An exposed β-strand offers backbone groups that can hydrogen-bond to a partner strand, but water satisfies those groups too, so a binder must also fit the side chains around them. The site studied here, on a PD-(D/E)XK nuclease superfamily protein from Actinokineospora terrae, sets such a strand beside helices that mix hydrophobic and charged residues. The binder is a 63-residue miniprotein. All structures and binding effects below are predictions from computer-built interfaces, not measurements.

Target sequence: MGSPVEWSLRRDTLKNAFDPLVRPILAAQPFRYYDEASMVRHLERVLANAGIPTTREARLRIFGRIDLRTTGRWPVGIEVKARDNGRYAIEQQLACYARSGLLHGLILVTAVERHLRLGDIGLGLAFLVVHLSGAVRAPTLATRL

Starting binder: MRYAVTLRFRGGATLLLFASSAEFPEAFAEDFLSNDRPVTRVRLVERRDDDRRVALEADRRSA

Modelled complex:
């Protein structure tokens, strides 16, 4: 059971840090992309157009690079997934980012429905999954099987 | 006890968040209801240490 202070901090993170990020993402649907990198660039552009600057491929010391990180006192890390590369990999990646101590919260923006089955891996920081069920992958020139 | 909370919105997005209280997800959804994308469904999933899931679901549909 969380204490009132812990509940209040999580509520403040959801309201003050996540809500301003999620609103423009929901408004900008459907997302169109060719690959994960283009999905990240689209998301970066959506946030910038909403007045929210981010650092792409932001370093988290030895804990890796996250796709986007917001600036300011309450930095939120945002990881983007266009494909399901296995539950273990994404959970380990997010846990690593959380352990950096440089993020106030974590958001996973994903086109992969199975990511709605992830467990709470935030290690004491707020964690949000945004599944974009309407995301549209543009056709590729790659050979089809 | 922790809750895995799913919020489904018009426009095809679904949010998954984690809370220690059912009130927390409803307050979050209420903030989103103040815009043009109202929550169409709230589903609460309670997770226990023994890996069993206890689904607490409020399937409230509003006009």
């Amino acid at each position: 059971m969380g204490s009132p202070v812990e509940w209040s901090l999580r509520r403040d993170t959801l309201k003050n840090a996540f809500d301003p990020l999620v609103r423009p993402i929901l408004a900008a649907q459907p997302f169109r992309y060719y690959d994960e990198a283009s999905m990240v660039r689209h998301l970066e552009r959506v946030l910038a157009n909403a007045g929210i600057p981010t650092t792409r491929e932001a370093r988290l010391r030895i804990f890796g690079r996250i796709d986007l990180r917001t600036t300011g006192r309450w930095p939120v890390g945002i990881e983007v997934k266009a494909r399901d590369n296995g539950r273990y990999a994404i959970e380990q990646q997010l846990a690593c980012y959380a352990r950096s101590g440089l993020l106030h919260g974590l958001i996973l923006v994903t086109a992969v429905e199975r990511h709605l089955r992830l467990g709470d891996i935030g290690l004491g920081l707020a964690f949000l999954v945004v599944h974009l069920s309407g995301a549209v992958r543009a056709p590729t020139l790659a050979t089809r099987l | 006890m922790r809750y895995a909370v799913t919020l489904r919105f018009r426009g095809g997005a679904t949010l998954l968040l984690f809370a220690s209280s059912a009130e927390f997800p409803e307050a979050f959804a209420e903030d989103f209801l103040s815009n043009d994308r109202p929550v169409t469904r709230v589903r609460l999933v309670e997770r226990r240490d023994d890996d069993r899931r206890v689904a607490l679901e409020a399937d409230r549909r509003s006009a």

In the starting model, the binder's second strand pairs with the target's backbone at Val129 and His131. Binder Phe24, Phe28 and Phe32 lie against a helical face that includes target Leu14 and Val22. Each round is compared with the current lead, initially this starting design.

## Round 1: positions 7 and 11

Binder Leu7 changes to Glu and Gly11 to Asn. Leu7, in the first strand, has no consistent target contact, while Gly11, in a loop, grazes target Gln29.

If this pair is engineered into the binder, the target is predicted to find it a looser partner. No reliable binding geometry emerges. Glu7 may disturb the binder's own hydrophobic packing, or the loop may need glycine's flexibility.

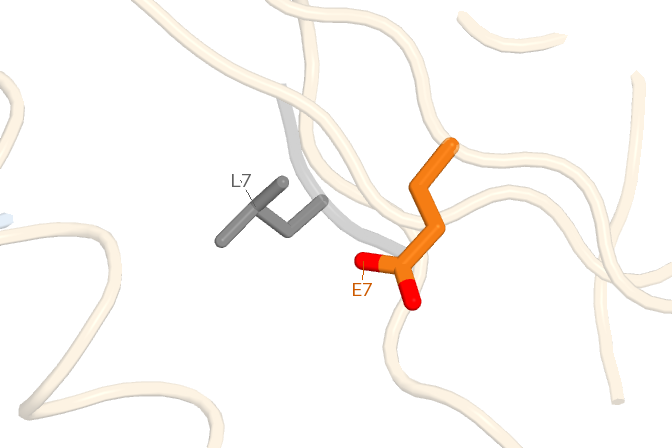
Leu7 to Glu, overlaid on the lead's pose, with the old side chain gray and the new one orange; target residues, blue in these views, are too distant to appear. These views use one predicted model apiece and draw its polar contacts as dashes; the text counts only contacts that most of the models share.

## Round 2: positions 7, 14 and 50

Leu7 to Glu now accompanies Thr14 to Ser and Asp50 to Gly. Only Thr14, in the second strand, steadily meets the target, resting on Leu116 and sharing backbone hydrogen bonding with His131.

With these in place, the target is engaged less well in the model, and placement is again uncertain. Glu7, common to both rounds, is a plausible cause, though it is never tested alone.

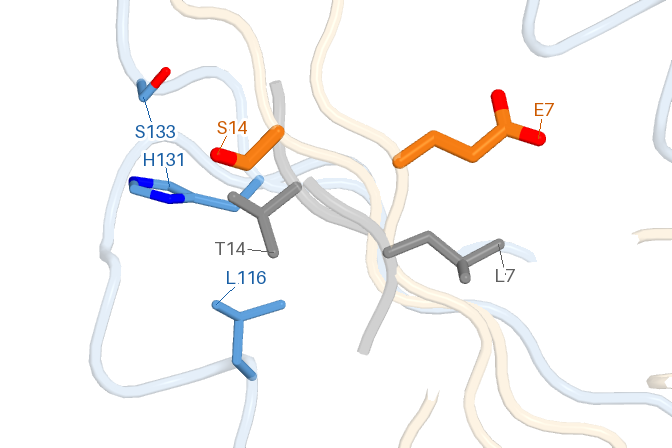
Thr14 to Ser and Leu7 to Glu, with target Leu116, His131 and Ser133.

## Round 3: positions 14, 16 and 20

The substitutions are Thr14 to Val, Leu16 to Met and Ser20 to Thr. Like Thr14, Leu16 leans on target Leu116; it also pairs with and touches target Val129. Binder Ser20 skims target Gly2 and Trp7.

Once this variant is adopted, the binder is expected to bind more loosely. The complex is too uncertain for its contacts to explain why.

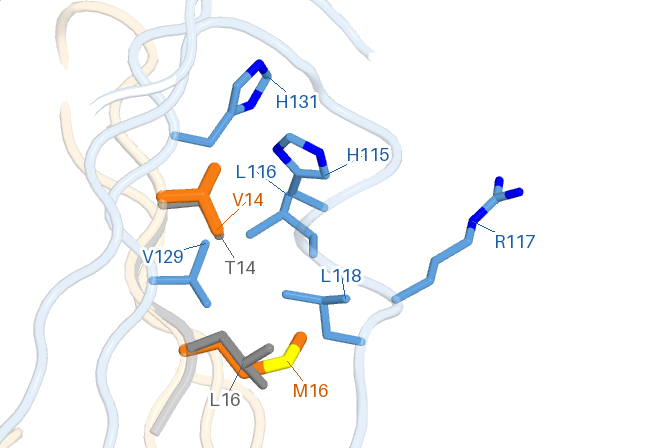
Leu16 to Met and Thr14 to Val, near target Leu116, Val129 and His131.

## Round 4: positions 16 and 24

Leu16 to Met returns with Phe24 to Met. Phe24, in a loop, lies against target Trp7, Arg10, Arg11 and Leu14.

If both are introduced, the target should find the binder an essentially unchanged partner, by prediction, and the lead stays. Met16 preserves leucine's contacts, while Met24 keeps only target Arg10 and Leu14. Methionine seems an adequate hydrophobic stand-in, which points to Val14 or Thr20 as the trouble in round 3.

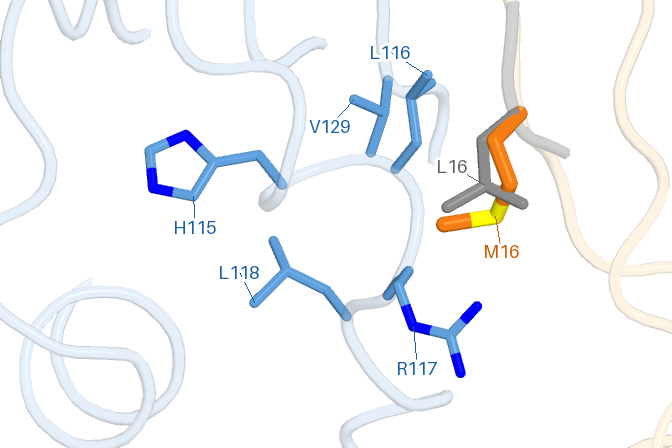
Leu16 to Met, beside target Leu116 and Val129.

## Round 5: positions 14, 43 and 44

Thr14 to Ser is combined with Arg43 to Thr and Leu44 to Val. Thr14 sits by target Leu116 and His131; the others, in the third strand, have no lasting target contact.

With this trio in place, modelled engagement improves, and the variant becomes the current lead. Ser14 retains threonine's contacts, while binder Gly12 loses its backbone pairing with target Ser133. The contacts do not explain the gain. Thr43 and Val44 are β-branched and may stabilize their strand.

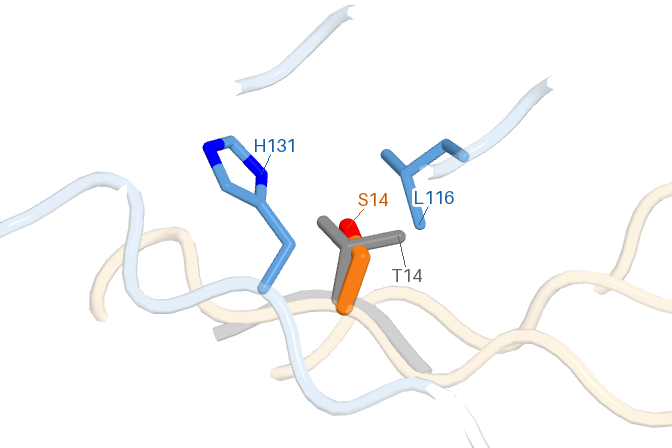
Thr14 to Ser, with target Leu116 and His131.

## Round 6: positions 15, 17 and 57

Next come Leu15 to Val, Leu17 to Tyr and Glu57 to Ile. Both leucines, on the pairing strand, touch target Leu128, and Leu15 also reaches target Val22 and Val130. Glu57, in the fourth strand, makes no stable contact.

Once these are adopted, predicted binding tightens, and all are carried forward. Val15 and Tyr17 both meet target Leu128, and Ile57 stays out of the interface. The binder shifts, bringing its Phe32 against target Lys15 and its Leu33 against target Val22. A shorter side chain at 15 may permit this reseating, although no substitution is isolated.

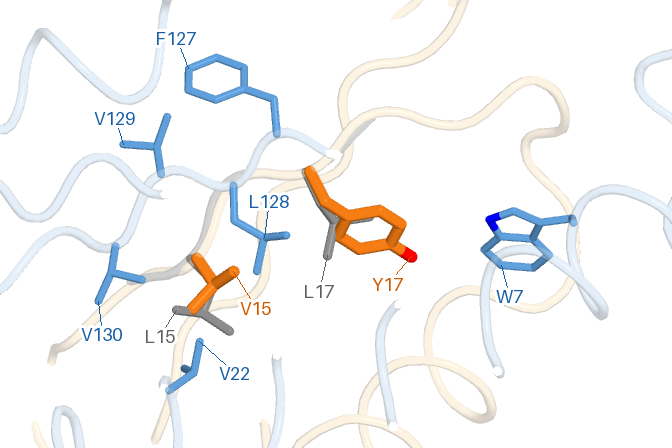
Leu15 to Val and Leu17 to Tyr, with target Val22, Leu128 and Val130.

## Round 7: positions 31 and 33

Asp31 changes to Glu and Leu33 to Tyr. Asp31, in the binder's helix, forms salt bridges with target Arg11 and Lys15, while Leu33 contacts target Val22.

If the binder takes on both, the target finds it much the same partner in the calculation, so neither is kept. Glu31 only brushes the basic pair, and Tyr33 has no regular contact. Binder Tyr17 gains target Leu14 as Phe32 loses it. Exposed salt bridges compete with water, which may explain why losing them costs so little.

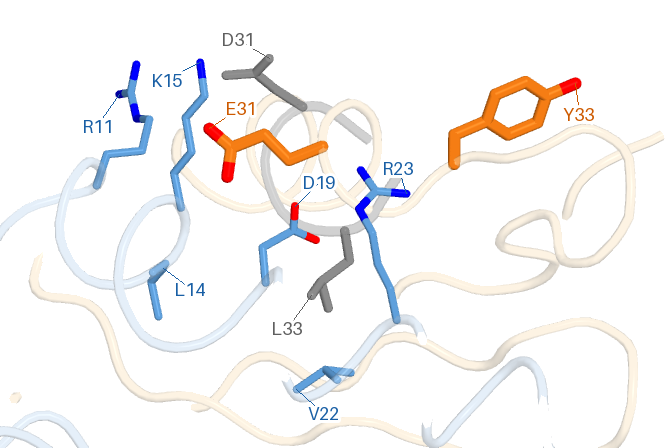
Asp31 to Glu and Leu33 to Tyr, with target Arg11, Lys15 and Val22.

## Round 8: positions 15 and 28

This round makes Val15 to Asn and Phe28 to Leu. Val15 rests on target Leu128, and Phe28, in the helix, on target Arg11.

With both in place, predicted engagement is far poorer, and no dependable complex forms. Asn15 would bring an amide against a hydrophobic patch, probably an expensive exchange for water, though losing the Phe28 ring may contribute.

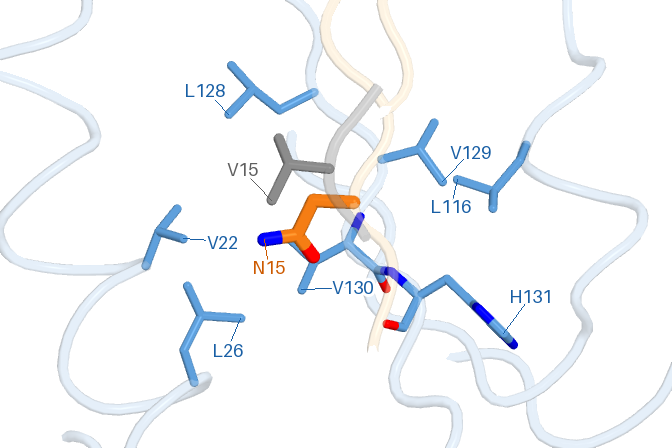
Val15 to Asn, overlaid on the lead's pose, near target Val22, Leu26, Leu128 and Val130.

## Round 9: position 9

The single substitution is Phe9 to Tyr, in the first strand, where the ring lies against target Leu26.

Once it is adopted, the binder is computed to bind more tightly, giving a new lead. Tyr9 keeps the Leu26 contact. Binder Tyr17 picks up target Leu14 and binder Asn35 meets target Arg11, while binder Leu33 leaves target Val22. The gain belongs to the added hydroxyl, but no hydrogen bond to the target accounts for it; it may suit a partly exposed edge.

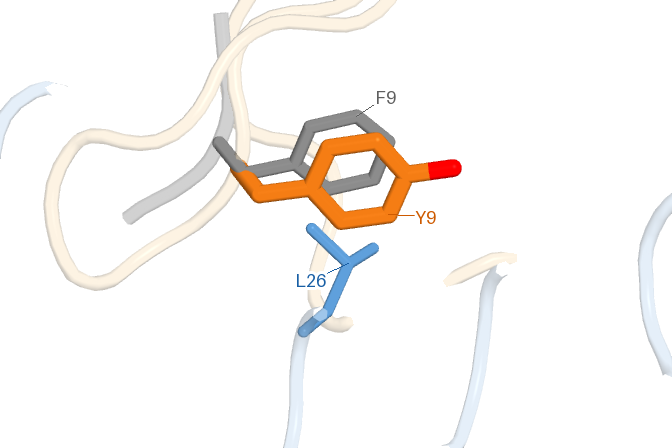
Phe9 to Tyr, beside target Leu26.

## Round 10: positions 15, 16 and 47

Here the substitutions are Val15 to Asp, Leu16 to Phe and Arg47 to Gln. Val15 touches target Leu128 and Val130, Leu16 target Leu116 and Val129, and Arg47, in the third strand, target Gly119.

If these are built in, the target is predicted to find a much looser partner. The model cannot settle on a placement. Burying a charge at 15 is a likely cause, echoing Asn15, although Phe16 could also crowd the paired strands.

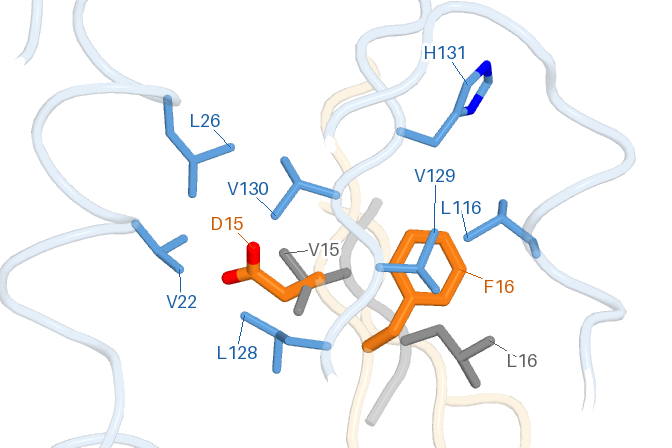
Leu16 to Phe and Val15 to Asp, overlaid on the lead's pose, with target Leu116, Leu128, Val129 and Val130.

## Round 11: positions 13, 17 and 19

The pairing strand receives Ala13 to Leu, Tyr17 to His and Ala19 to Glu. Ala13 lightly contacts the target around His131, Tyr17 meets target Leu14 and Leu128, and Ala19 sits against target Trp7, Ser8 and Leu9.

With these in place, the target is engaged far less well in the model. Leu13 now pairs with target His131, binder Val15 with target Val129, and His17 with target Phe127, so the strand has slipped out of its earlier register. Glu19 only skims target Arg10 and Gly122. Pairing survives, but the side chains apparently fit their new surroundings poorly.

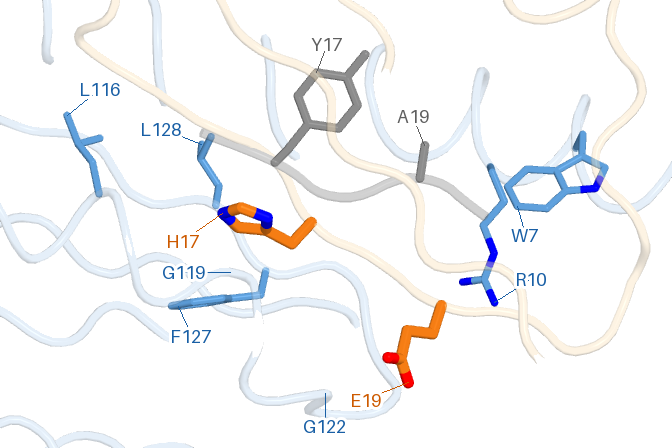
Tyr17 to His and Ala19 to Glu, with target Trp7, Arg10, Phe127 and Leu128.

## Round 12: positions 47 and 61

Arg47 changes to Leu and Arg61 to Pro. Arg47 leans on target Gly119; Arg61, near the binder's C-terminus, has no persistent contact.

Once the pair is adopted, predicted binding strengthens, and this becomes the current lead. Neither new residue steadily touches the target. The binder shifts, however: its Leu33 reaches target Val22 and Leu128, and its Ser34 backbone hydrogen-bonds to target Asp19, while some other contacts lapse. The benefit is probably indirect, perhaps through less positive charge facing an arginine-rich target.

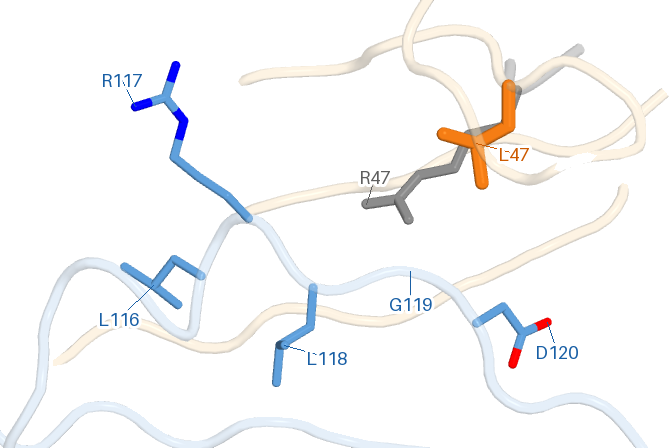
Arg47 to Leu, near target Arg117, Gly119 and Asp120.

## Round 13: positions 2, 11 and 18

This variant carries Arg2 to Tyr, Gly11 to Ser and Phe18 to Asn. Arg2 forms a salt bridge with target Asp120, Gly11 grazes target Ser133, and Phe18 covers target Gly119, Asp120 and Phe127.

If all are engineered in, the computed result is a far looser partner for the target. The binder moves and Tyr2 makes only glancing contact. Ser11 hydrogen-bonds to target Gln29, and Asn18 to the backbone of target Gly119. These bonds seemingly cannot repay the lost salt bridge and aromatic surface.

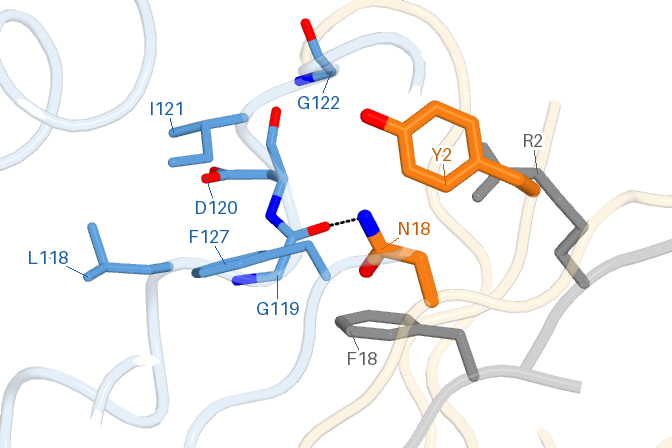
Phe18 to Asn and Arg2 to Tyr, with target Gly119, Asp120 and Phe127.

## Round 14: positions 11 and 16

Gly11 to Asn is joined by Leu16 to Lys. Gly11 lies near target Ser133, and Leu16 against target Leu116 and Val129.

With both in place, modelled engagement falls sharply. Asn11 hydrogen-bonds to target Leu26 and Gln29. Lys16 keeps the strand pairing and bonds to the backbone of target Leu116 and Leu118, but loses its packing against Val129, and the binder shifts. Lysine's charge probably costs more to desolvate than those bonds return.

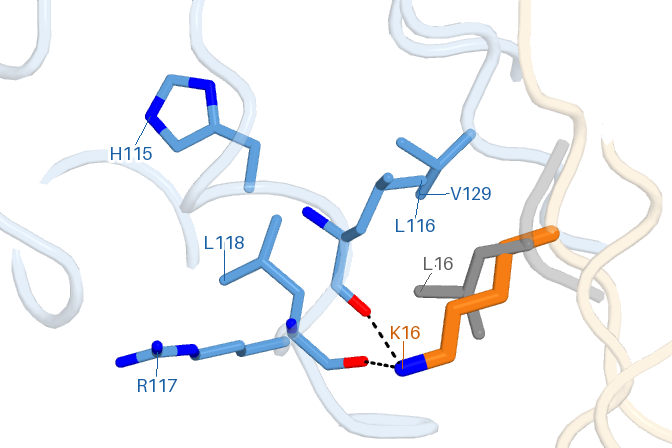
Leu16 to Lys, with target Leu116, Leu118 and Val129.

## Round 15: positions 16 and 45

Leu16 to Lys now comes with Val45 to Glu. Unlike Leu16, Val45 in the third strand has no regular target contact.

Once this variant is adopted, the binder is expected to bind far more loosely. Lys16 behaves as before, and Glu45 stays clear of the target. The binder again shifts, its Leu33 leaving target Leu128 and its Ser34 leaving target Asp19. Seeing this with different companions strengthens the case against lysine.

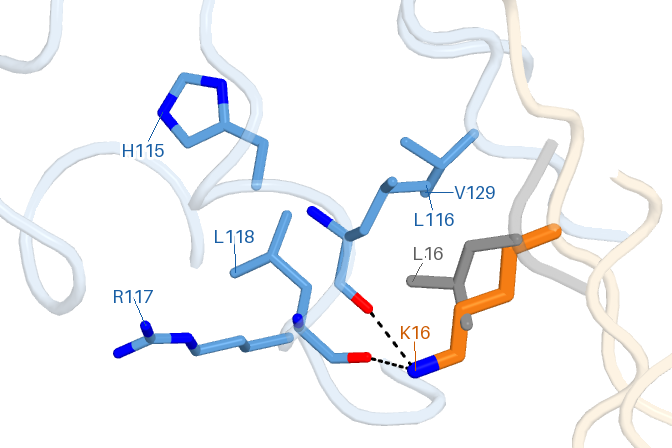
Leu16 to Lys, near target Leu116, Arg117, Leu118 and Val129.

## Round 16: position 11

Gly11 to Asn is tested alone, in the loop that brushes target Ser133.

If it is introduced, the target is predicted to find a looser partner. Asn11 hydrogen-bonds to the backbone of target Leu26, yet binder Leu33 and Ser34 again lose target Leu128 and Asp19. The turn may need glycine's backbone freedom. The penalty is smaller than in round 14, suggesting that Lys16 adds its own there.

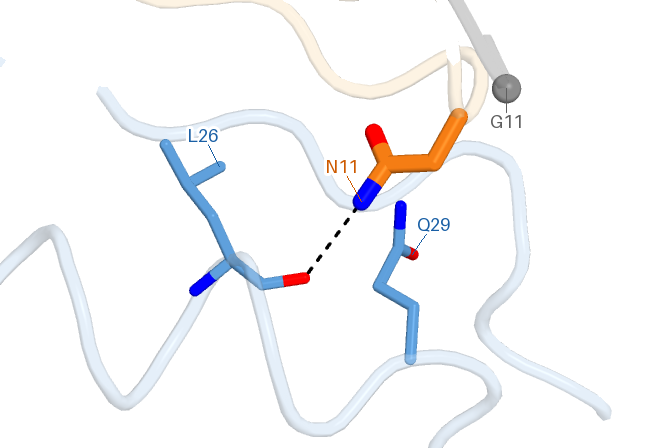
Gly11 to Asn, with target Leu26 and Gln29.

## Round 17: position 21

The substitution is Ser21 to Phe, at a loop position without consistent target contact.

With it in place, the target is engaged far more weakly in the prediction, and no trustworthy complex emerges. Contacts offer no explanation, though a bulky ring might distort the loop between the binder's pairing strand and helix.

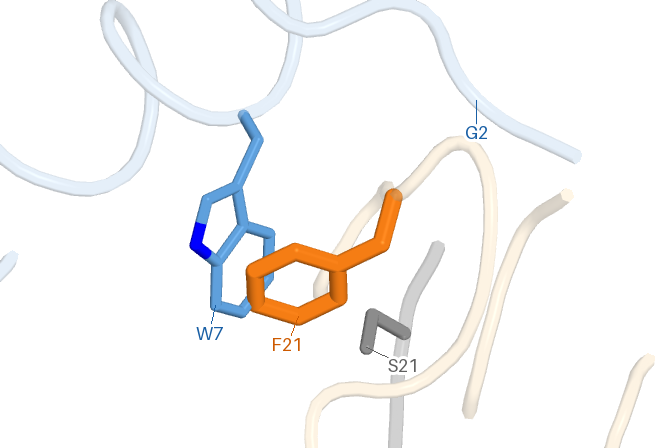
Ser21 to Phe, overlaid on the lead's pose, with target Gly2 and Trp7.

## The resulting design

The best design is the round 12 lead, predicted to bind far better than the start, with a confidently modelled interface. It carries Phe9 to Tyr, Thr14 to Ser, Leu15 to Val, Leu17 to Tyr, Arg43 to Thr, Leu44 to Val, Arg47 to Leu, Glu57 to Ile and Arg61 to Pro.

Final binder: MRYAVTLRYRGGASVLYFASSAEFPEAFAEDFLSNDRPVTRVTVVELRDDDRRVALIADRPSA

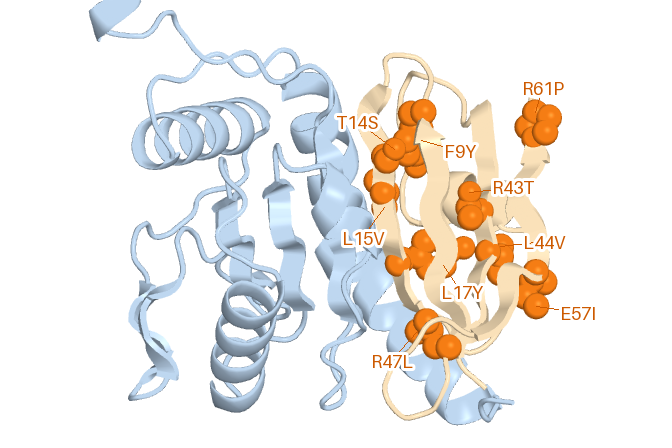
The final complex, with the target pale blue, the binder pale orange and side chains that differ from the start as orange spheres.

The predictions favor a strand held in register, with binder Ser14 paired to target His131 and binder Leu16 to target Val129. They favor a compact hydrophobic residue at binder position 15, and leucine or methionine at 16, against target Leu116. Toward one end of this strand, binder Phe18 covers target Phe127 and binder Arg2 pairs with target Asp120. Toward the other, binder Tyr9 meets target Leu26, and position 11 is best left as glycine.

On the target's helical face, the favored design places Phe28 and Phe32 around target Leu14, and Leu33 by target Val22 and Leu128. Binder Ser34 and Asp36 add polar links to target Asp19 and Arg23.

The models argue against bulk at binder position 21 and, less directly since these changes come in groups, against polar or charged residues at 15, lysine at 16, asparagine at 18 and glutamate at 7. Above all, they disfavor buying new hydrogen bonds at the expense of hydrophobic packing.